Client: My target is an HMA domain-containing protein from Sordariomycetes: MTRAYEFDVQMSCGGCASAVKRSVASMENVLSIDASVEKQKVNLTVADDVEFDLVRQAIEMSGNKVIEGRIIEDETDGKR

The starting nanobody is: EVQLVESGGGLVQAGGSLRLFCAASGFTSDDSYSAWLRQAPGKRREWVATINSGGNTLYADSVKDRFTISRDNAKNTVSLQMNSLKPEDTAIYFCARVEVDDSDLSMSAKKYWGQGTQVTVSS

Folding the sequences together gives this model.
């Protein structure tokens, strides 16, 4: 079972986005990550044992400030 | 060539301590993230701890307050101090290092692995 998270993250350059990706990728069970400087957003999918707050902490460990975040509910996550 | 070599594993009684080491070579950037992961027999690989180039750390709840990850930038090594060991900590411990390709906008970041070092905690 997978979960999707979206975070609003202050990122000023590609190096910031790369740092976010490295931090999150260092954990296990992260299935995909997209970090967009243009949108100031980080979107990711994880296995169900990866907690939201853990991901938020991982992003902030990269040196990039998390403004807020949310669990993304999509149409494939048990919903019609 | 990129290499990661783990060492320091062994057999220890419950409640004991061990310190693992990971020596890295062949990496072109000092701005990297290093992690420890472990895999017990018959279980999926489990993340343990991460440290970034600046020394910031993050731990799995199962090891928080018992394990400490640290790095020595001069020697390009990362270590894991494991205290208050429990039988459930028995696993092969792998060190990992994460590199991100400049052109990669997805989770195809390259994670490099060592061969692992066995830690066995007897009750």
């Amino acid at each position: 079972m997978t979960r999707a998270y979206e975070f609003d993250v202050q990122m000023s350059c590609g190096g910031c986005a790369s740092a976010v990706k490295r931090s999150v990728a260092s954990m296990e069970n992260v299935l995909s990550i997209d970090a967009s400087v243009e949108k100031q957003k980080v979107n990711l999918t994880v296995a169900d044992d990866v907690e939201f707050d853990l991901v938020r902490q991982a992003i902030e460990m990269s040196g990039n400030k998390v403004i807020e975040g949310r669990i993304i509910e999509d149409e494939t996550d048990g919903k019609r | 060539e990129v290499q990661l070599v783990e060492s320091g594993g062994g057999l220890v009684q419950a409640g004991g301590s061990l310190r693992l080491f990971c020596a890295a070579s062949g990496f072109t950037s000092d701005d990297s993230y290093s992690a420890w992961l472990r895999q017990a027999p018959g279980k999926r690989r489990e993340w343990v701890a991460t440290i970034n180039s600046g020394g910031n750390t993050l731990y799995a709840d199962s090891v928080k307050d018992r394990f400490t990850i640290s790095r020595d930038n001069a020697k390009n090594t990362v270590s894991l101090q494991m205290n208050s060991l429990k039988p459930e900590d028995t696993a092969i411990y792998f060190c990992a290092r994460v590199e991100v390709d400049d052109s990669d906008l997805s989770m195809s970041a390259k994670k490099y692995w060592g061969q692992g070092t066995q830690v066995t905690v007897s009750s």

Where do they meet?

Consultant: The site covers two helical stretches of the target, around R22 to S26 and L54 to M61, plus loop residues M27 and E28. The nanobody's CDR1 meets R22, CDR2 covers S26 and the second stretch, and CDR3 runs along K21 to A25 and into the loop, which the framework also touches. Numbering is sequential along each chain. All structures and binding effects here are computed, not measured, and may be mistaken.

Client: Is the L58F+M107H candidate predicted to hold the target more tightly than the start?

Consultant: Seemingly not; its predicted grip loosens greatly. In the start, L58 rests against target L54, Q57, A58 and M61, and M107 against target A25, V30 and L31. The candidate has no reliable pose, so neither mutation can be singled out.

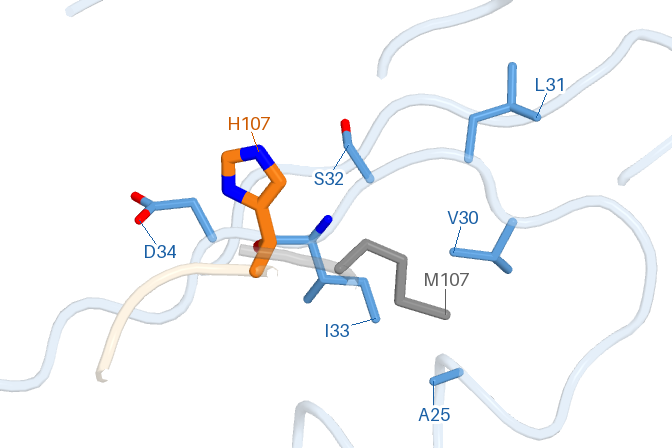
M107H is shown with the old side chain gray, the new one orange, and target residues including A25, V30 and L31 blue. Only one of the repeated predictions is pictured each time, with dashes for its possible hydrogen bonds; the text goes by what most predictions agree on, which may be fewer bonds.

Client: Would M107G+A109V be predicted to bind less well than the start?

Consultant: No, better binding is predicted, and it becomes the current lead. Glycine gives up methionine's packing and only grazes target K21, while position 109 goes from brushing target A25 to packing against both K21 and A25. Binder D31 loses its salt bridge to target R22. Valine may take over the local packing, though the two mutations' effects cannot be separated.

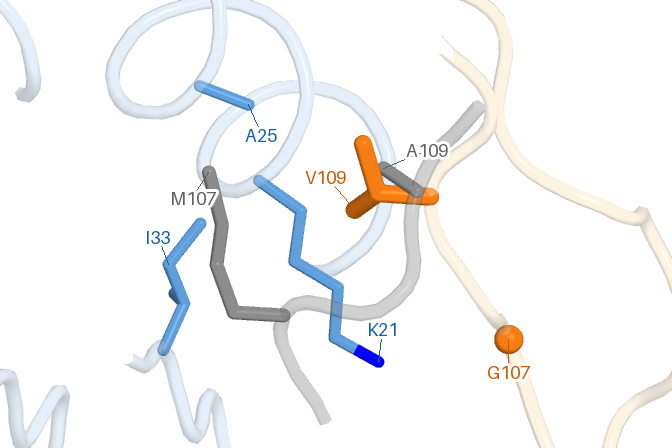
M107G+A109V is shown near target K21, A25 and I33, with the old binder laid onto the new pose.

Client: Would D31T be expected to raise or lower binding relative to the current lead?

Consultant: Raise it, the prediction says, so it is carried forward. Both residues make a backbone hydrogen bond to target R22, so the contacts don't explain the gain. Aspartate's salt bridge is already gone, which may make its charge dispensable.

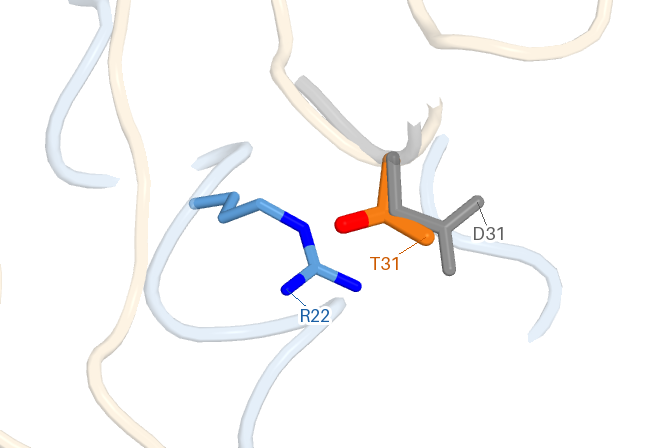
D31T is shown beside target R22.

Client: How would V98D change the interaction?

Consultant: It would weaken it sharply, as modelled. V98 in CDR3 sits against target R22, A25 and S26. Aspartate trades that for a salt bridge to R22, while binder V100 and R45 also lose packing. The new bridge probably cannot repay the cost of burying a charge.

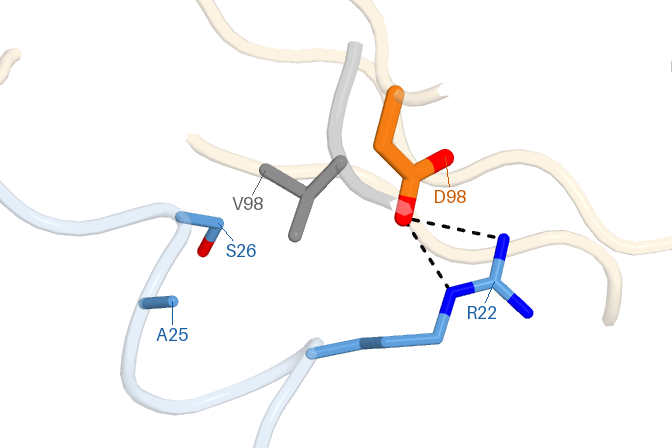
V98D is shown with target R22, A25 and S26.

Client: Is V100L+K110D expected to hold on more tightly?

Consultant: Seemingly not; its computed grip loosens. Leucine meets target S18 and R22 as valine does, position 110 has no lasting contact either way, and binder T31 gains a hydrogen bond to R22. These contacts leave the decline unexplained.

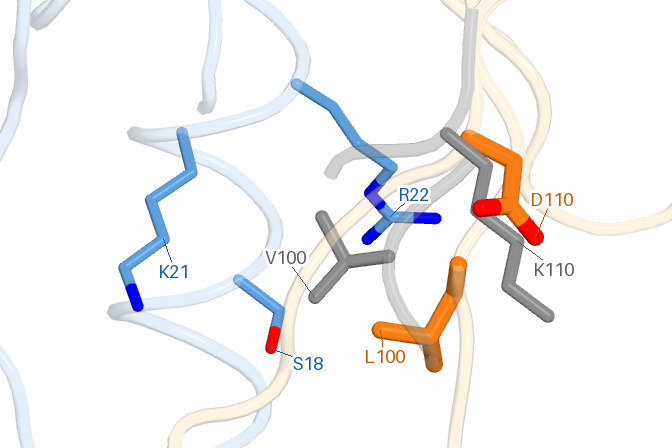
V100L+K110D is shown with target S18, K21 and R22.

Client: Would S32M+T50I be expected to bind less well?

Consultant: Yes, much weaker binding is predicted, with no dependable pose. In the lead, binder S32 only skims target R22, whereas T50 in CDR2 hydrogen-bonds to target S26 and lies against S26 and M61. Isoleucine lacks the hydroxyl for that bond, a plausible cause, although S32M may contribute.

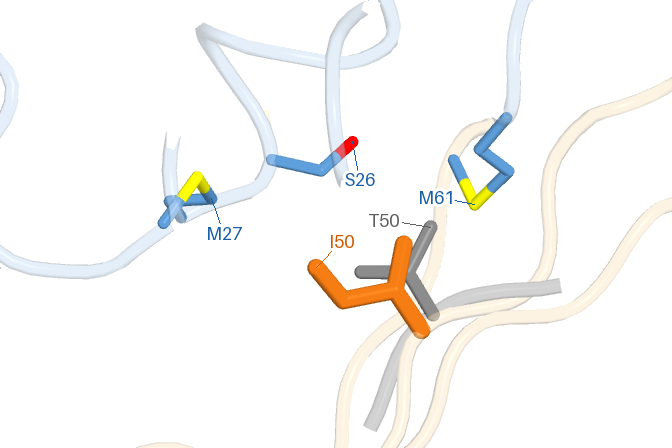
T50I is shown with target S26, M27 and M61.

Client: Would T31Q+V98W raise or lower predicted binding?

Consultant: Lower it, and by a wide predicted margin. The lead has T31's backbone bond to target R22 and V98's fit against target R22, A25 and S26, but this candidate cannot be placed with confidence. Tryptophan may be too large there, though glutamine's part is unknown.

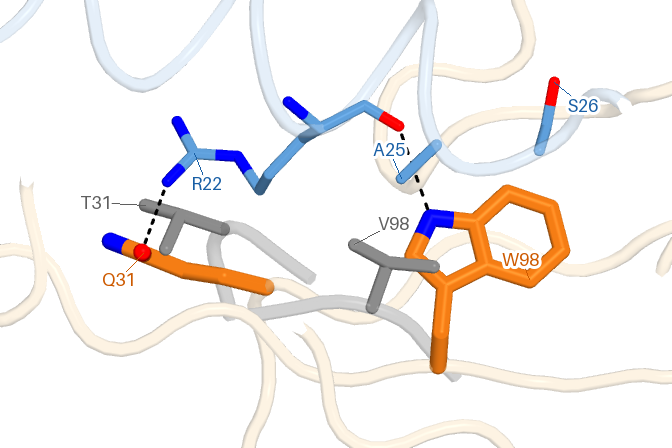
T31Q+V98W is shown with target R22, A25 and S26.

Client: How would Y33V change the interaction?

Consultant: It is predicted to strengthen it, and this becomes the current lead. Tyrosine in CDR1 reaches target R22, S23 and M61; valine keeps only R22, and binder L58 loses contact with M61 too. More contact is not always better: the ring may fit awkwardly between the helices.

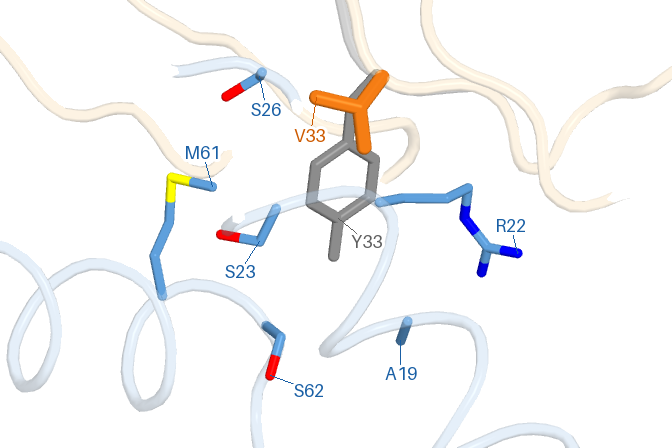
Y33V is shown with target residues including R22, S23 and M61.

Client: Does A35F tighten the predicted hold?

Consultant: Seemingly not; the modelled hold is far looser. Alanine in CDR1 just reaches target S26, and phenylalanine presses against it. Binder K111 gains packing with target A25 but loses its hydrogen bond to the target M27 backbone, suggesting that the ring disturbs a close fit.

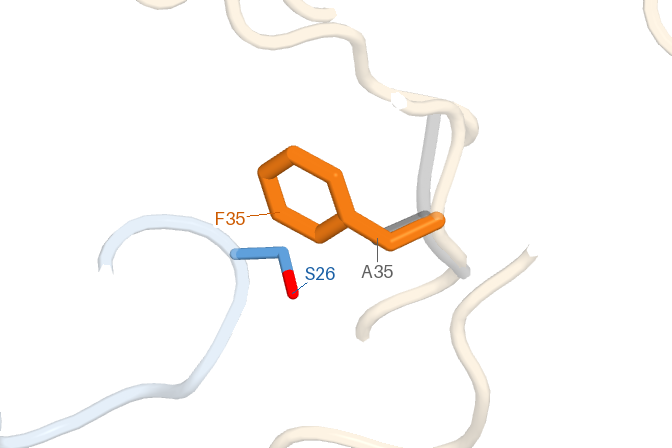
A35F is shown beside target S26.

Client: Is weaker binding expected from V33W?

Consultant: Yes, far weaker binding is predicted. Where valine contacts only target R22, tryptophan adds S23, M61 and S62. Binder L105 also reaches target G14, and K111 forms a salt bridge with target E28. As with tyrosine, a large ring seems to cost more than its contacts return.

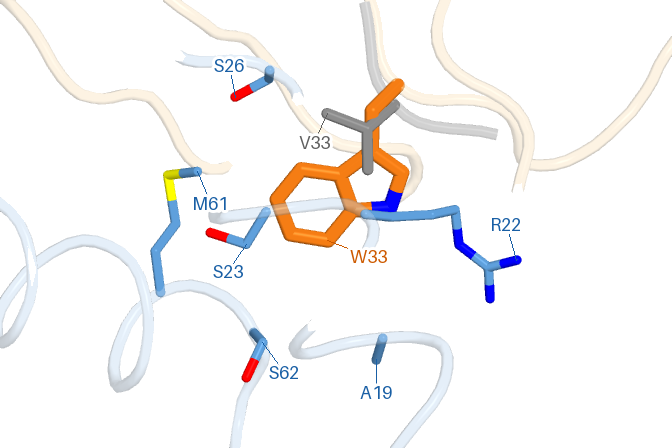
V33W is shown with target residues including R22, S23, M61 and S62.

Client: Would N52D+G107D be expected to raise or lower binding?

Consultant: Lower it, by the prediction. N52 in CDR2 hydrogen-bonds to the target M61 backbone, and G107 now makes a backbone hydrogen bond to target K21. Both bonds give way to glancing contacts, and binder V109 comes off target A25. Aspartate lacks asparagine's side-chain donor, which may matter, but either mutation could be responsible.

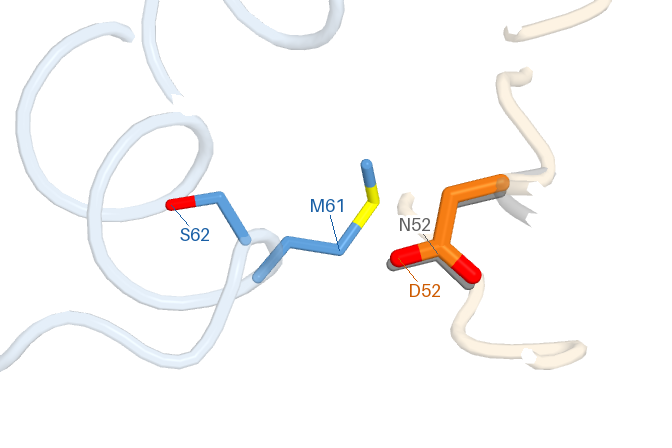
N52D is shown with target M61 and S62.

Client: How would V98W+V100N change the interaction?

Consultant: It would weaken it greatly, as computed. Tryptophan keeps target A25 and S26 but loses R22, and asparagine replaces packing against target S18 and R22 with a hydrogen bond to R22. Binder V109 shifts from A25 to R22, and K111 loses its bonds to the target backbone. Together the mutations seem to unseat CDR3.

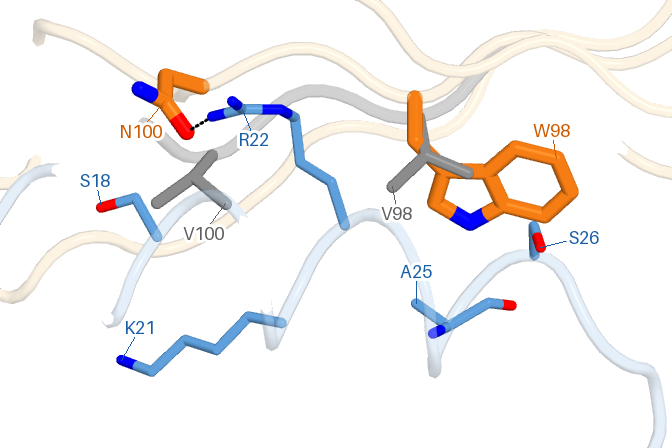
V98W+V100N is shown with target S18, K21, R22, A25 and S26.

Client: Is V100Y expected to grip more tightly?

Consultant: Seemingly not; the predicted grip slackens. Tyrosine retains valine's contact with target S18 but not R22. Binder V109 again moves from target A25 to R22, while V33 picks up target S23. A compact side chain appears to fit this helix surface better.

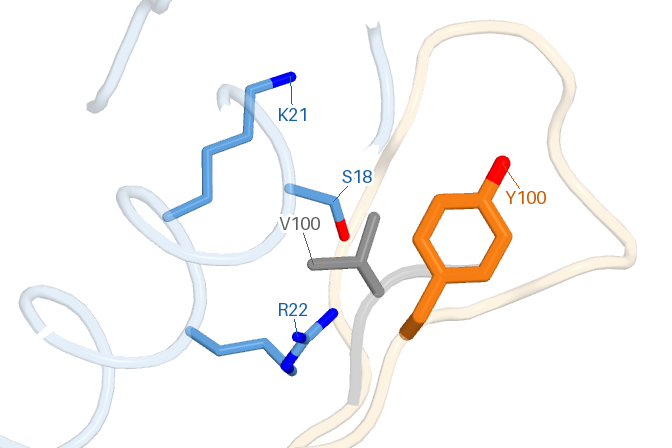
V100Y is shown with target S18, K21 and R22.

Client: Would V33A be predicted to bind less well?

Consultant: No, comparable binding is expected, and the lead keeps valine. Alanine still lies against target R22, while binder N52 and N56 gain contacts with target M61. A small nonpolar side chain seems sufficient at 33.

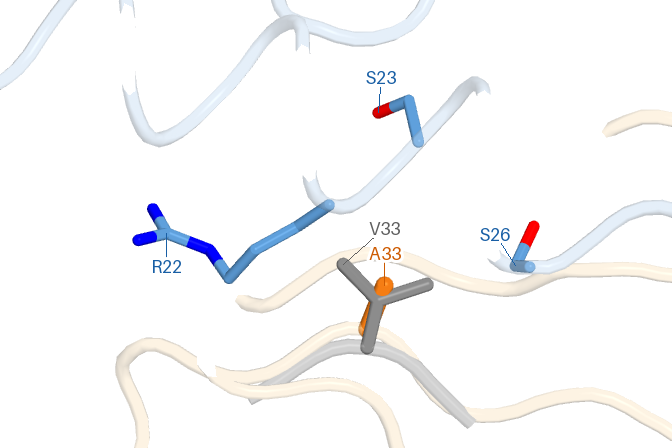
V33A is shown with target R22, S23 and S26.

Client: Would K111T be expected to raise or lower binding?

Consultant: Lower it steeply, in the model. K111 in CDR3 hydrogen-bonds to the backbone of target A25 and M27, whereas threonine makes no persistent contact and is probably too short. A new bond from binder N56 to the target M61 backbone does not compensate.

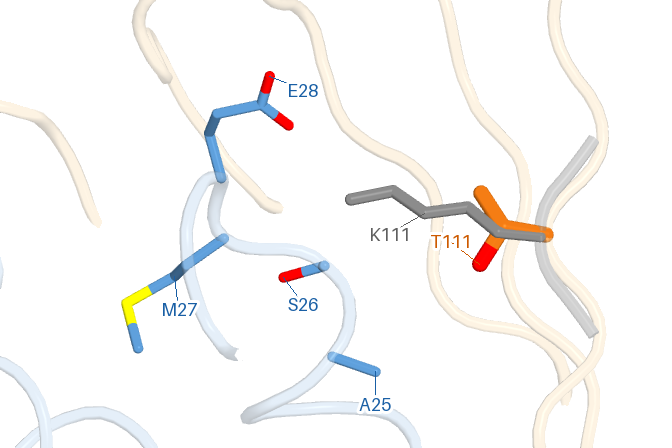
K111T is shown with target A25, S26, M27 and E28.

Client: How would V100L+S103G change the interaction?

Consultant: It is expected to weaken it. Leucine keeps target S18 but loses R22, and position 103 has no stable contact before or after. Binder S106 loses its backbone hydrogen bond to target K21. Leucine's shape or glycine's flexibility could be shifting the loop.

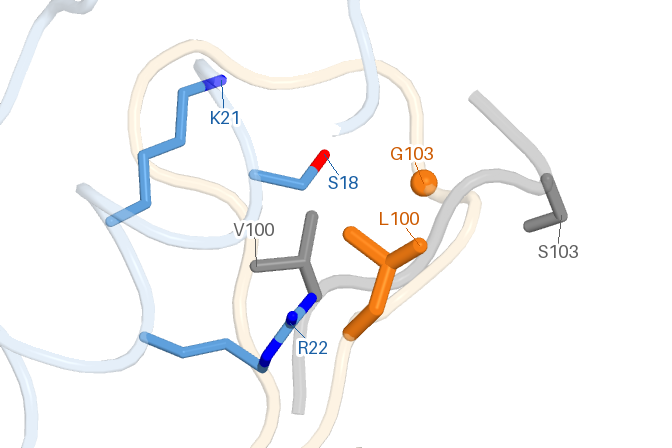
V100L+S103G is shown with target S18, K21 and R22.

Client: Is V33Q+A35H expected to hold the target more tightly?

Consultant: Seemingly not; the predicted hold is much weaker, and no trustworthy pose emerges. In the lead, V33 leans on target R22 and A35 lightly touches target S26. Larger, polar replacements may crowd this area, though their separate effects are unknown.

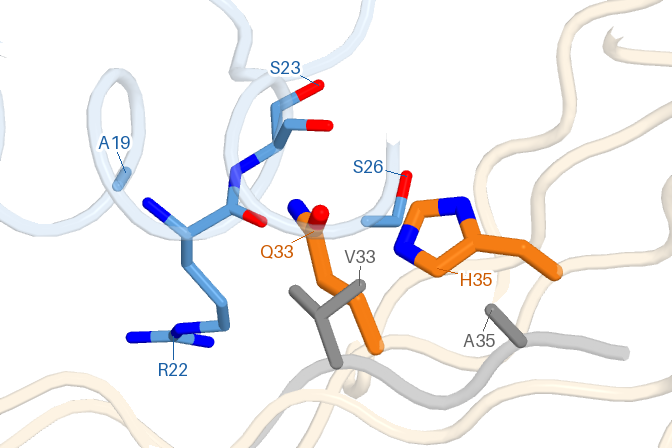
V33Q+A35H is shown with target A19, R22, S23 and S26.

Client: Would T31V+N56M be expected to bind less well?

Consultant: No, better binding is predicted, and it becomes the current lead. Position 31 exchanges its backbone hydrogen bond to target R22 for packing against it. In CDR2, methionine only brushes target M61, as asparagine does, and binder V33 gains target S23. Valine may suit the nonpolar stem of arginine, but the credit belongs to the pair.

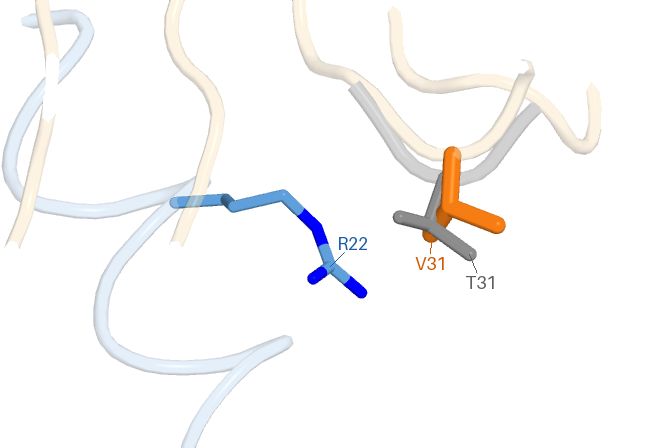
T31V is shown beside target R22.

Client: Would L58W+D102L raise or lower modelled binding?

Consultant: Lower it severely, the prediction suggests, with no credible pose. In the lead, L58 nestles against target L54, Q57 and A58, and D102 in CDR3 hydrogen-bonds to target S18. Tryptophan may overfill the first spot, and leucine's side chain cannot make that bond; either could matter.

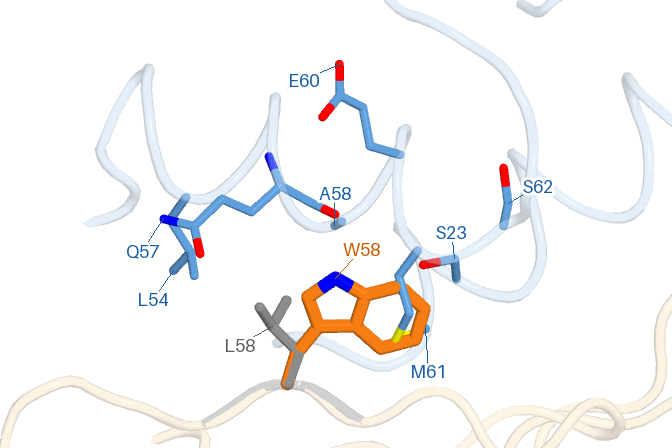
L58W is shown laid onto the earlier design's pose, near target residues including L54, Q57, A58 and M61.

Client: Which candidate is best overall?

Consultant: The one carrying D31V+Y33V+N56M+M107G+A109V relative to the start. Its predicted binding is far better than the start's, and its interface is modelled with confidence. Its sequence is: EVQLVESGGGLVQAGGSLRLFCAASGFTSDVSVSAWLRQAPGKRREWVATINSGGMTLYADSVKDRFTISRDNAKNTVSLQMNSLKPEDTAIYFCARVEVDDSDLSGSVKKYWGQGTQVTVSS

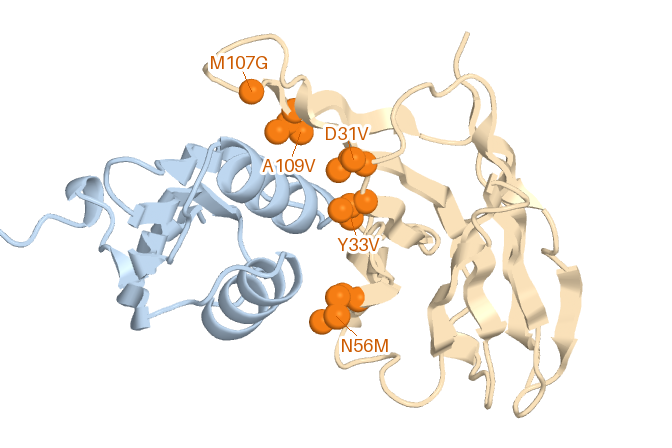
The whole complex is shown with the target pale blue, the binder pale orange, and side chains that differ from the start as orange spheres.

Client: What does this target want from a binder?

Consultant: The predictions favor compact nonpolar side chains along the target helix from S18 to S26: valine at binder positions 31, 98, 100 and 109, valine or alanine at 33, and alanine at 35. Glycine at 107, favored together with V109, joins S106 in backbone bonding to target K21.

They also favor keeping well-placed hydrogen bonds, most clearly from binder K111 to the backbone of target A25 and M27. Those from T50 to target S26, N52 to the target M61 backbone and D102 to target S18 look useful, as does leucine at 58 against the second helical stretch, but that evidence comes from paired mutations. Framework L37 and R45 meet target E28, and W47 covers target M27 and L54, though no candidate varies them.

The predictions argue against large rings at binder positions 33, 35 and 100, and possibly at 58 and 98, as well as aspartate at 98 and a short side chain at 111. On this surface, a close fit appears to count for more than added contacts.